A proline lodged in a helix is the most distinctive residue at this site on a bacterial DUF5615 domain-containing protein. Beside it lie a loop and a stretch of strand leading to the target's tail. The binder is a 67-residue minibinder. Every structure and binding effect here is a computational prediction, with no experimental measurement behind it.

Target sequence: MTIKFQADNDLNQIIISAVKRRDAAMDFQTAYASGLHGLSDPEVLAIAARDGCILVTHDLKTMPVHFARFLAEQTSSGVILVPQRLSIGEIVDGLSLIWRASSAEKWQNRIAPLPL

Starting binder sequence: QDEYDSEEFFLFLTELIDFYRKVAKMSKKEKKRAFSKFKKYVKKNFSKSLRRFASDLFRLFRKELFQ

The two are predicted to dock like this:
């Protein structure tokens, strides 16, 4: 049960590059490749769920509401909330730890903020 | 500006999601009573800084719950 990540629109691409440099096998979909531009939070959640991905997002203030609504009718592969205050290094460390030390089943229907 | 504890926020998110799932099938009147109690629980059990940080989220959550 390999973890897959989906980056939300605002996630810095340097994070994706840095995570893949640590573990080249990591599957981390960009917002561009997944066509997320202009989509609402519910639509982004649906795409991440369709692809079996943990959504990685800076939207601490509204995504939890959308996530709660989404779970009423559908299954999510999970959401990781990334505070704006975290450095790129802190974010990369957190995501790398999740990928190495956990399984996709742990994250089903779960929402959690970094740092762990 | 992040003026909250990460572990406290995680606990708050957990309580928020659990509350939503608990009340999902209640009548509007029952949801209103449950939400009033949940508001008091949050005020009693979470720090002022977290409650300030999460105030907009809580307001949006109420709006979503009663649509």
């Amino acid at each position: 049960m390999t973890i897959k990540f989906q980056a939300d629109n605002d996630l810095n691409q340097i994070i994706i590059s840095a995570v893949k440099r640590r573990d080249a096998a990591m599957d981390f979909q960009t917002a561009y490749a997944s066509g997320l531009h202009g989509l609402s939070d519910p639509e982004v959640l649906a795409i991440a769920a369709r692809d079996g991905c943990i959504l990685v997002t800076h939207d601490l203030k509204t995504m939890p509401v959308h996530f709660a609504r989404f779970l009423a009718e559908q299954t999510s592969s999970g959401v990781i909330l990334v505070p704006q205050r975290l450095s790129i290094g802190e974010i990369v460390d957190g995501l790398s730890l999740i990928w190495r030390a956990s399984s996709a089943e742990k994250w089903q229907n779960r929402i959690a903020p970094l740092p762990l | 500006q992040d003026e909250y504890d990460s572990e406290e926020f995680f606990l708050f998110l957990t309580e928020l999601i659990d509350f939503y799932r608990k009340v999902a099938k209640m009548s509007k009147k029952e949801k209103k009573r449950a939400f009033s109690k949940f508001k008091k629980y949050v005020k009693k059990n979470f720090s002022k800084s977290l409650r300030r940080f999460a105030s907009d989220l809580f307001r949006l959550f109420r709006k979503e719950l009663f649509q």

That proline is the target's Pro64. At the start, the binder's first helix lays Phe9, Phe10, Leu13, Ile17 and Tyr20 across the site, while its third helix contributes Phe53, Leu57, Leu60 and Glu64. Each mutant is compared with the parent sequence, meaning the best design so far, and all changes are in the binder.

## Mutant 1

What does Asp2→Glu + Ser6→Gly + Phe10→Tyr + Tyr20→His do to the interaction with the target?

It is predicted to loosen it greatly, and no reliable bound arrangement emerges. In the parent sequence, Ser6 hydrogen-bonds to the backbone of target Pro115, Phe10 rests on target Ala112 and Pro113, and Tyr20 covers target Ala68 and Arg69. Asp2, in a loop, has no lasting contact. Glycine removes a hydroxyl and tends to destabilize helices, but the blame cannot be assigned among these changes. All are discarded.

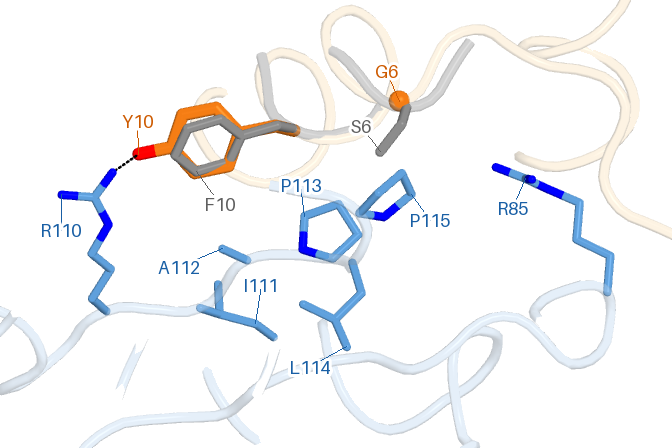
Phe10→Tyr and Ser6→Gly near target Arg85 and Arg110 through Pro115, with old side chains in gray, new ones in orange and target residues in blue. Only one of the repeated predictions is pictured each time, with dashes for its possible hydrogen bonds; some don't hold up in repeat predictions, and the text doesn't count them.

## Mutant 2

Suppose Tyr20→Val were introduced alone. What would happen to binding?

It would probably weaken sharply, since the model can no longer place the binder with confidence. Tyrosine reaches from the first helix to target Ala68 and Arg69, offering a flat ring to a methyl group and a long arginine side chain. Valine is presumably too short to cover both. Tyr20 stays.

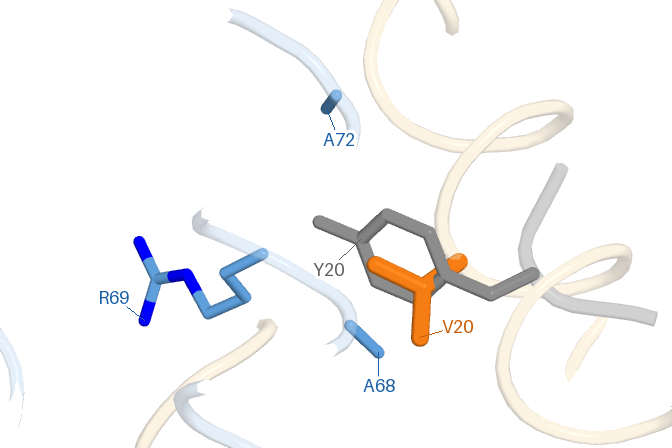
Tyr20→Val beside target Ala68, Arg69 and Ala72.

## Mutant 3

Does Phe61→Leu affect how the binder binds the target?

It seems to: predicted binding improves. Phe61, in the third helix, only grazes target Val65, whereas leucine settles against it. In the first helix, Leu13 gains target Leu81 and Ile111, and Leu16 gains target Pro64, although binder Phe53 loses its backbone hydrogen bond to target Lys61. The smaller, still nonpolar side chain may let both helices sit more snugly. This becomes the parent sequence.

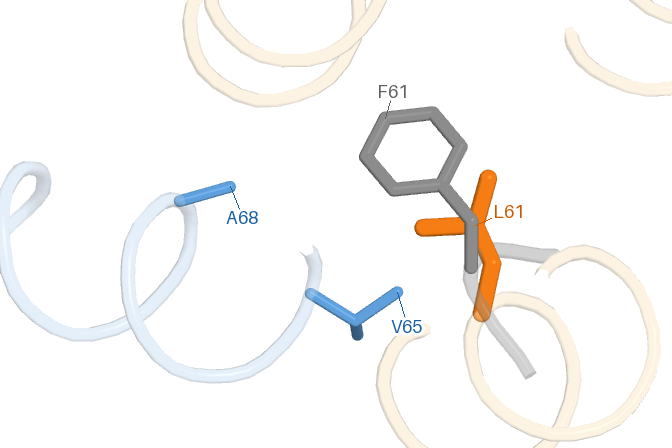
Phe61→Leu next to target Val65 and Ala68.

## Mutant 4

In which direction does Leu16→Lys push binding?

Steeply downward, by prediction, leaving no trustworthy model of the complex. Leu16, in the first helix, lies against target Pro64 and Val65. Neither side chain can pair with a charge, so lysine probably pays for leaving water and gets little back. Leu16 is retained.

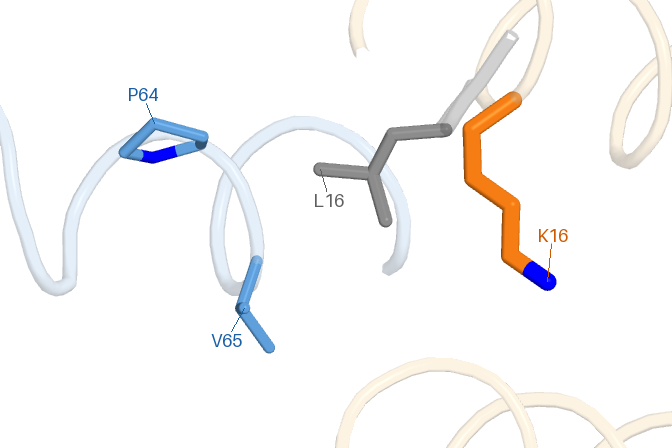
Leu16→Lys facing target Pro64 and Val65.

## Mutant 5

Would you keep the Phe10→Leu mutant or drop it?

Drop it; computed binding suffers. In this parent sequence, Phe10 extends from the first helix along target Arg110, Ile111 and Ala112. Leucine holds Ala112 and picks up Pro113 but misses the other two. The broad ring seems to cover this strand better than a smaller nonpolar group can.

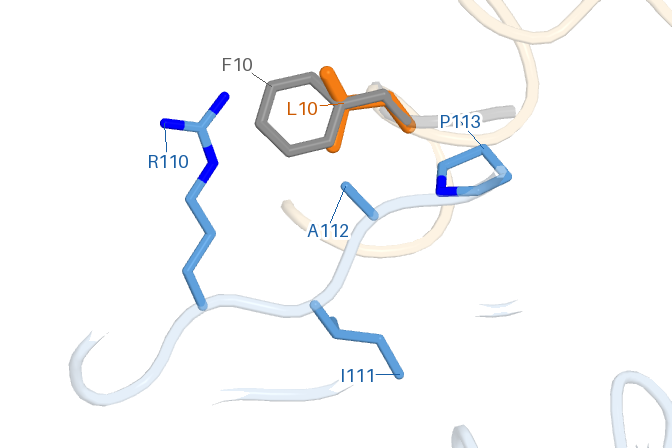
Phe10→Leu along target Arg110, Ile111, Ala112 and Pro113.

## Mutant 6

What does Leu13→Ile + Leu16→Phe + Tyr20→Gly + Phe53→Ser do to the interaction?

It loosens the modelled interaction. Ile13 keeps target Pro64 but gives up Leu81 and Ile111, while Phe16 meets target Pro64 and Val65 as leucine did. Gly20 merely brushes target Ala68, and Ser53 lets go of target Leu60 and Lys61.

New contacts appear, joining binder Ile17, Arg21 and Lys25 to target Pro64, Leu71 and Ala72 respectively. Others vanish, including binder Ser6's hydrogen bond to target Pro115. The binder appears to shift its footing, though no single change can be held responsible. The parent sequence stands.

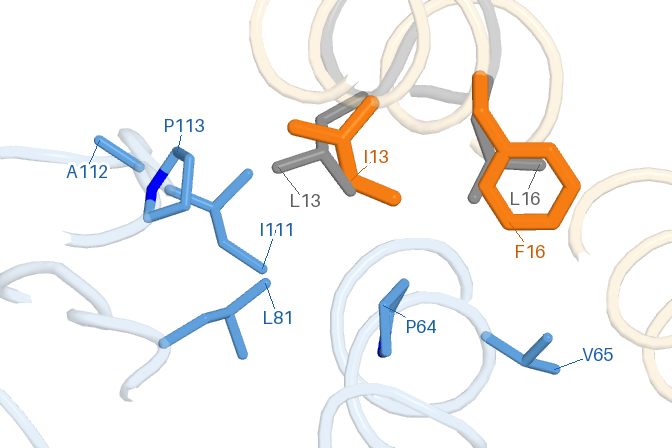
Leu13→Ile and Leu16→Phe among target Pro64, Val65, Leu81 and Ile111.

## Mutant 7

Suppose Leu13→Ile were made by itself. What would happen to binding?

It would be expected to weaken severely, and no dependable bound position is found. Leu13 sits among target Pro64, Leu81 and Ile111. Isoleucine is equally large but branches nearer the backbone, so it probably fits this nonpolar recess poorly. That agrees with its reduced reach in mutant 6, although the contacts do not explain why that mutant fares less badly. Leu13 stays.

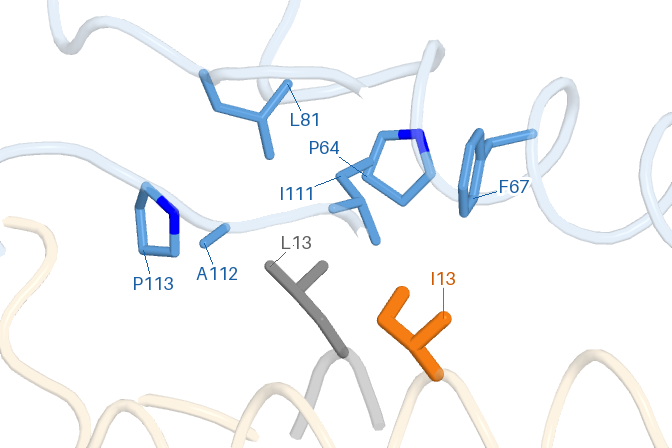
Leu13→Ile amid target Pro64, Phe67, Leu81 and Ile111.

## Mutant 8

Does Glu64→Val affect how the binder binds?

It seems to: predicted binding improves greatly. Glu64, in the third helix, touches target Val65 and forms a salt bridge with target Arg69. Valine gives up the bridge and presses against both residues, while binder Phe10 loses target Arg110. An exposed salt bridge is often worth little because water competes for both charges, so nonpolar contact is plausibly the better trade here. Val64 joins Leu61 in the parent sequence.

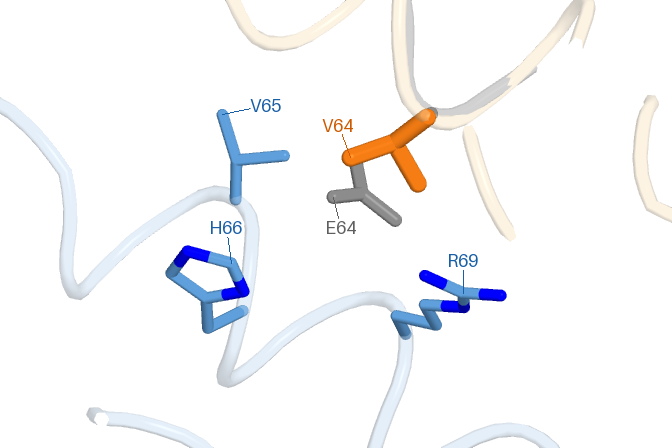
Glu64→Val beside target Val65, His66 and Arg69.

## Mutant 9

In which direction does Leu57→Gln push binding?

Downward, according to the model. Glutamine preserves this third-helix position's contacts with target Pro64 and Val65 and adds hydrogen bonds to the backbone of target Leu60 and Lys61. Binder Leu16 and Tyr20 also gain target Val65 and Ala72 respectively.

However, target Lys61 loses its salt bridge with binder Asp56 and its contact with binder Phe53, and binder Ser6 no longer nestles against target Pro115. The cost may lie in these surrounding losses. Leu57 is retained.

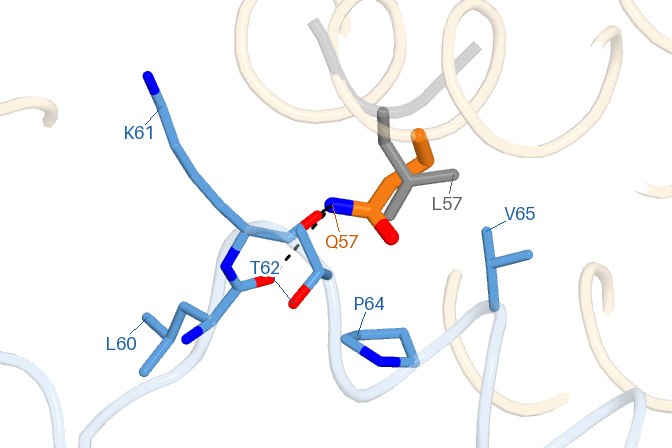
Leu57→Gln near target Leu60, Lys61, Pro64 and Val65.

## Mutant 10

Would you keep the Leu60→Glu mutant or drop it?

Either way; predicted binding hardly shifts. Both side chains reach from the third helix to target Thr62, Val65 and His66, and glutamate adds a hydrogen bond to His66. Binder Leu16 gains target Val65 and binder Asp56 leans on target Lys61, while binder Ile17 loses target Ile111. The new bond may just offset the cost of partly burying a charge. Without a clear gain, the parent sequence is unchanged.

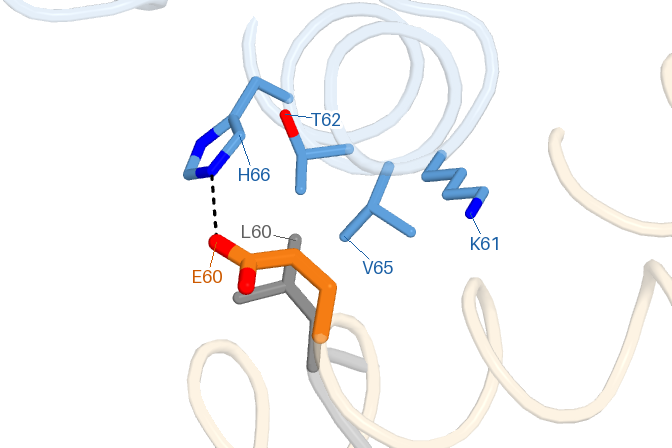
Leu60→Glu facing target Thr62, Val65 and His66.

## Mutant 11

What does Tyr20→Val do to the interaction now that the binder carries Leu61 and Val64?

It loosens the predicted interaction, though less drastically than in mutant 2. Valine keeps target Ala68 but loses Arg69, supporting the idea that it lacks tyrosine's reach. Binder Arg21 gains target Leu71, and binder Ser6 loses its close fit against target Pro115. The rest of the interface may now cushion the loss, but Tyr20 stays.

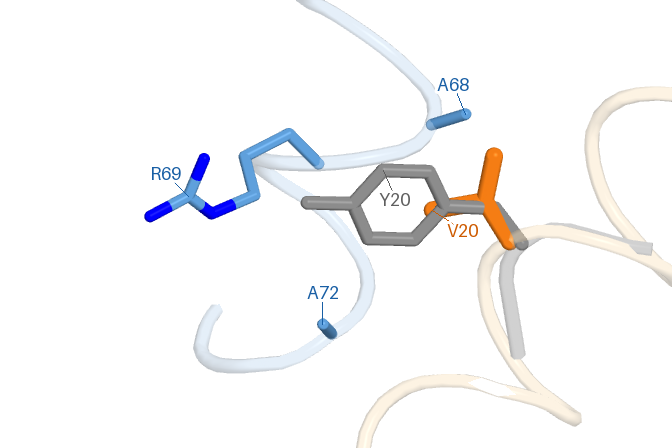
Tyr20→Val in the updated binder, beside target Ala68, Arg69 and Ala72.

## Mutant 12

Suppose Phe9→Leu + Lys25→Arg + Leu57→Ile + Leu60→Glu were introduced. What would happen to binding?

It would likely improve. Leu9, in the first helix, keeps target Pro113 but lacks phenylalanine's contacts with target Leu60 and Leu81. Loop position 25 makes no lasting contact with either side chain. Ile57 keeps target Pro64 and exchanges Val65 for Lys61, and Glu60 again hydrogen-bonds to target His66.

Elsewhere, binder Phe10, Leu16 and Asp56 gain packing with target Arg110, Val65 and Lys61 respectively, while binder Phe53 loses Lys61. Glu60 alone was neutral and the other changes are not isolated, so the credit belongs to the set. All four enter the parent sequence.

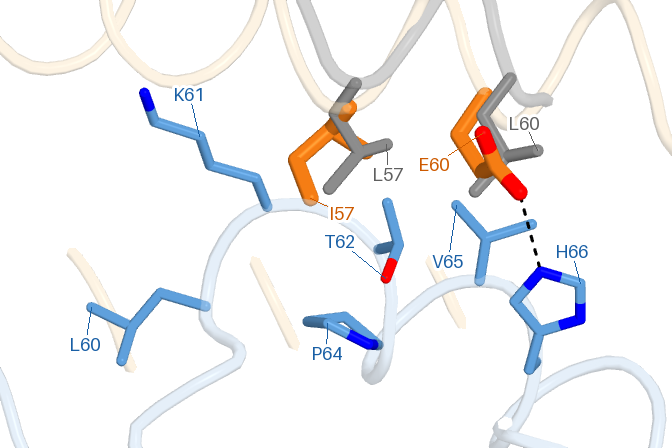
Leu60→Glu and Leu57→Ile against target Lys61, Thr62, Pro64, Val65 and His66.

## Mutant 13

Does Ile57→Gln affect how the binder binds?

It doesn't appear to in the model. Isoleucine rests on target Lys61 and Pro64. Glutamine keeps Pro64 and hydrogen-bonds to the backbone of target Leu60 and Lys61. The surrounding losses seen in mutant 9 do not recur, which suggests that glutamine's cost depends on its neighbors and on what it replaces. Ile57 remains.

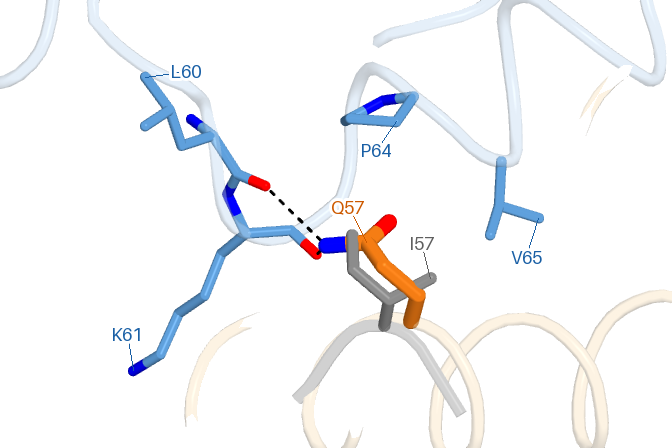
Ile57→Gln near target Leu60, Lys61, Pro64 and Val65.

## Mutant 14

In which direction does Glu60→Asp push binding?

Downward, as computed. Aspartate still touches target Val65 but loses Thr62 and His66, hydrogen bond included. Binder Leu16 also loses target Val65, while binder Phe53 regains target Lys61. Aspartate apparently carries the charge with neither glutamate's reach nor leucine's nonpolar surface to compensate. Glu60 stays.

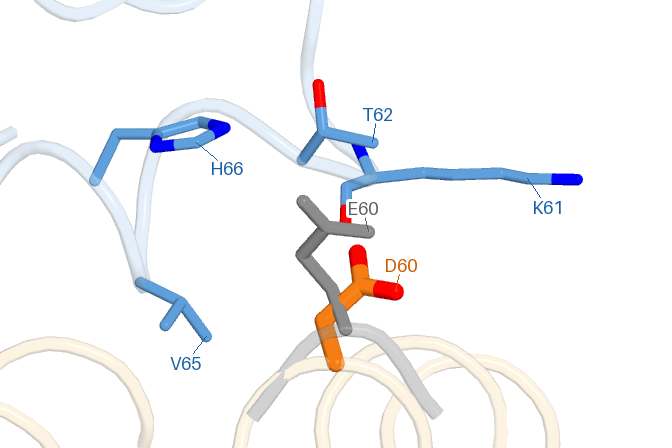
Glu60→Asp facing target Thr62, Val65 and His66.

## Mutant 15

Would you keep the Arg21→Lys mutant or drop it?

Either way; expected binding is about the same. Neither side chain at this first-helix position has a persistent contact with the target, and both are positively charged, so there is probably little to disturb. The parent sequence keeps Arg21.

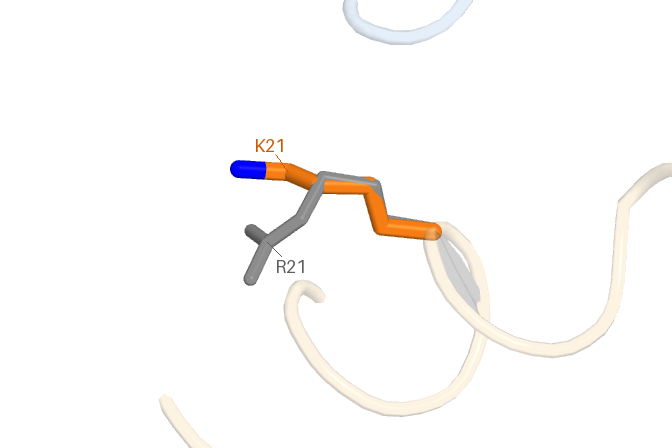
Arg21→Lys, with no target residue near enough to be drawn.

## Mutant 16

What does Asp2→Ala + Tyr20→Leu + Phe53→Trp + Glu60→Asp do to the interaction?

It is predicted to loosen it drastically, and the binder finds no convincing place on the target. In the parent sequence, Asp2 now forms a salt bridge with target Arg85, which alanine cannot make. Tyr20 covers target Ala68 and Arg69, Phe53 rests on target Leu60, and Glu60 bonds to target His66. Asp60 was already unfavorable alone, and the larger drop suggests further harm, but the shares cannot be separated. None is carried forward.

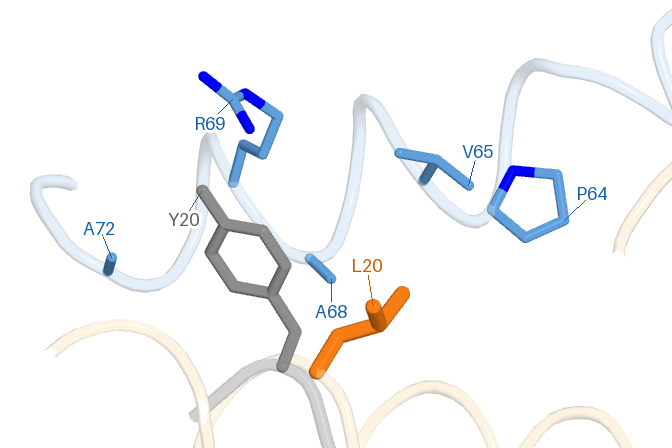
Tyr20→Leu near target Pro64, Val65, Ala68, Arg69 and Ala72.

## The best design and what the target favors

Mutant 12 is the best overall, with a confidently modelled interface and far better predicted binding than the start. It carries Phe9→Leu + Lys25→Arg + Leu57→Ile + Leu60→Glu + Phe61→Leu + Glu64→Val.

Final binder sequence: QDEYDSEELFLFLTELIDFYRKVARMSKKEKKRAFSKFKKYVKKNFSKSLRRFASDIFRELRKVLFQ

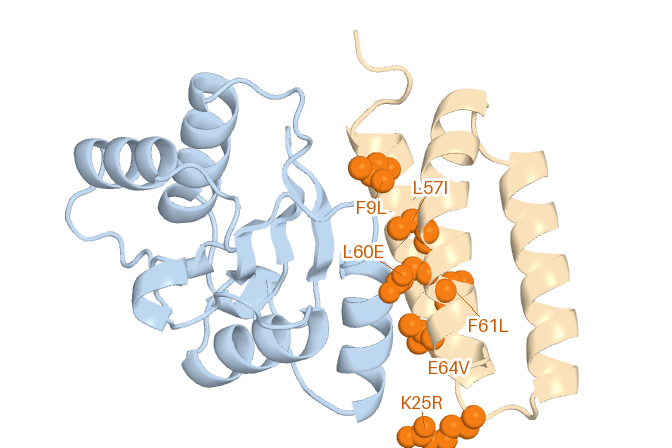
The final complex, with the target in pale blue, the binder in pale orange and side chains that differ from the start as orange spheres.

The predictions favor a largely nonpolar face shaped around target Pro64 and Val65. On the binder's first helix, they favor phenylalanine at 10 for the target's strand, leucine at 13 for the recess by target Leu81 and Ile111, a nonpolar residue at 16, and tyrosine at 20 to span target Ala68 and Arg69. On the third helix, they favor leucine at 61 and valine at 64, both against target Val65.

Polar groups are tolerated where they find a partner. Binder position 60 accepts glutamate as readily as leucine, and in the final setting 57 accepts glutamine as readily as isoleucine. Binder Asp2, Ser6 and Asp56 pair with target Arg85, Pro115 and Lys61 respectively, but their worth is not tested singly, nor is that of binder Ile17 or Phe53.

The predictions argue against leucine at binder position 10, isoleucine at 13, lysine at 16, valine at 20 and aspartate at 60. At this site they reward a close fit more consistently than an added hydrogen bond or salt bridge.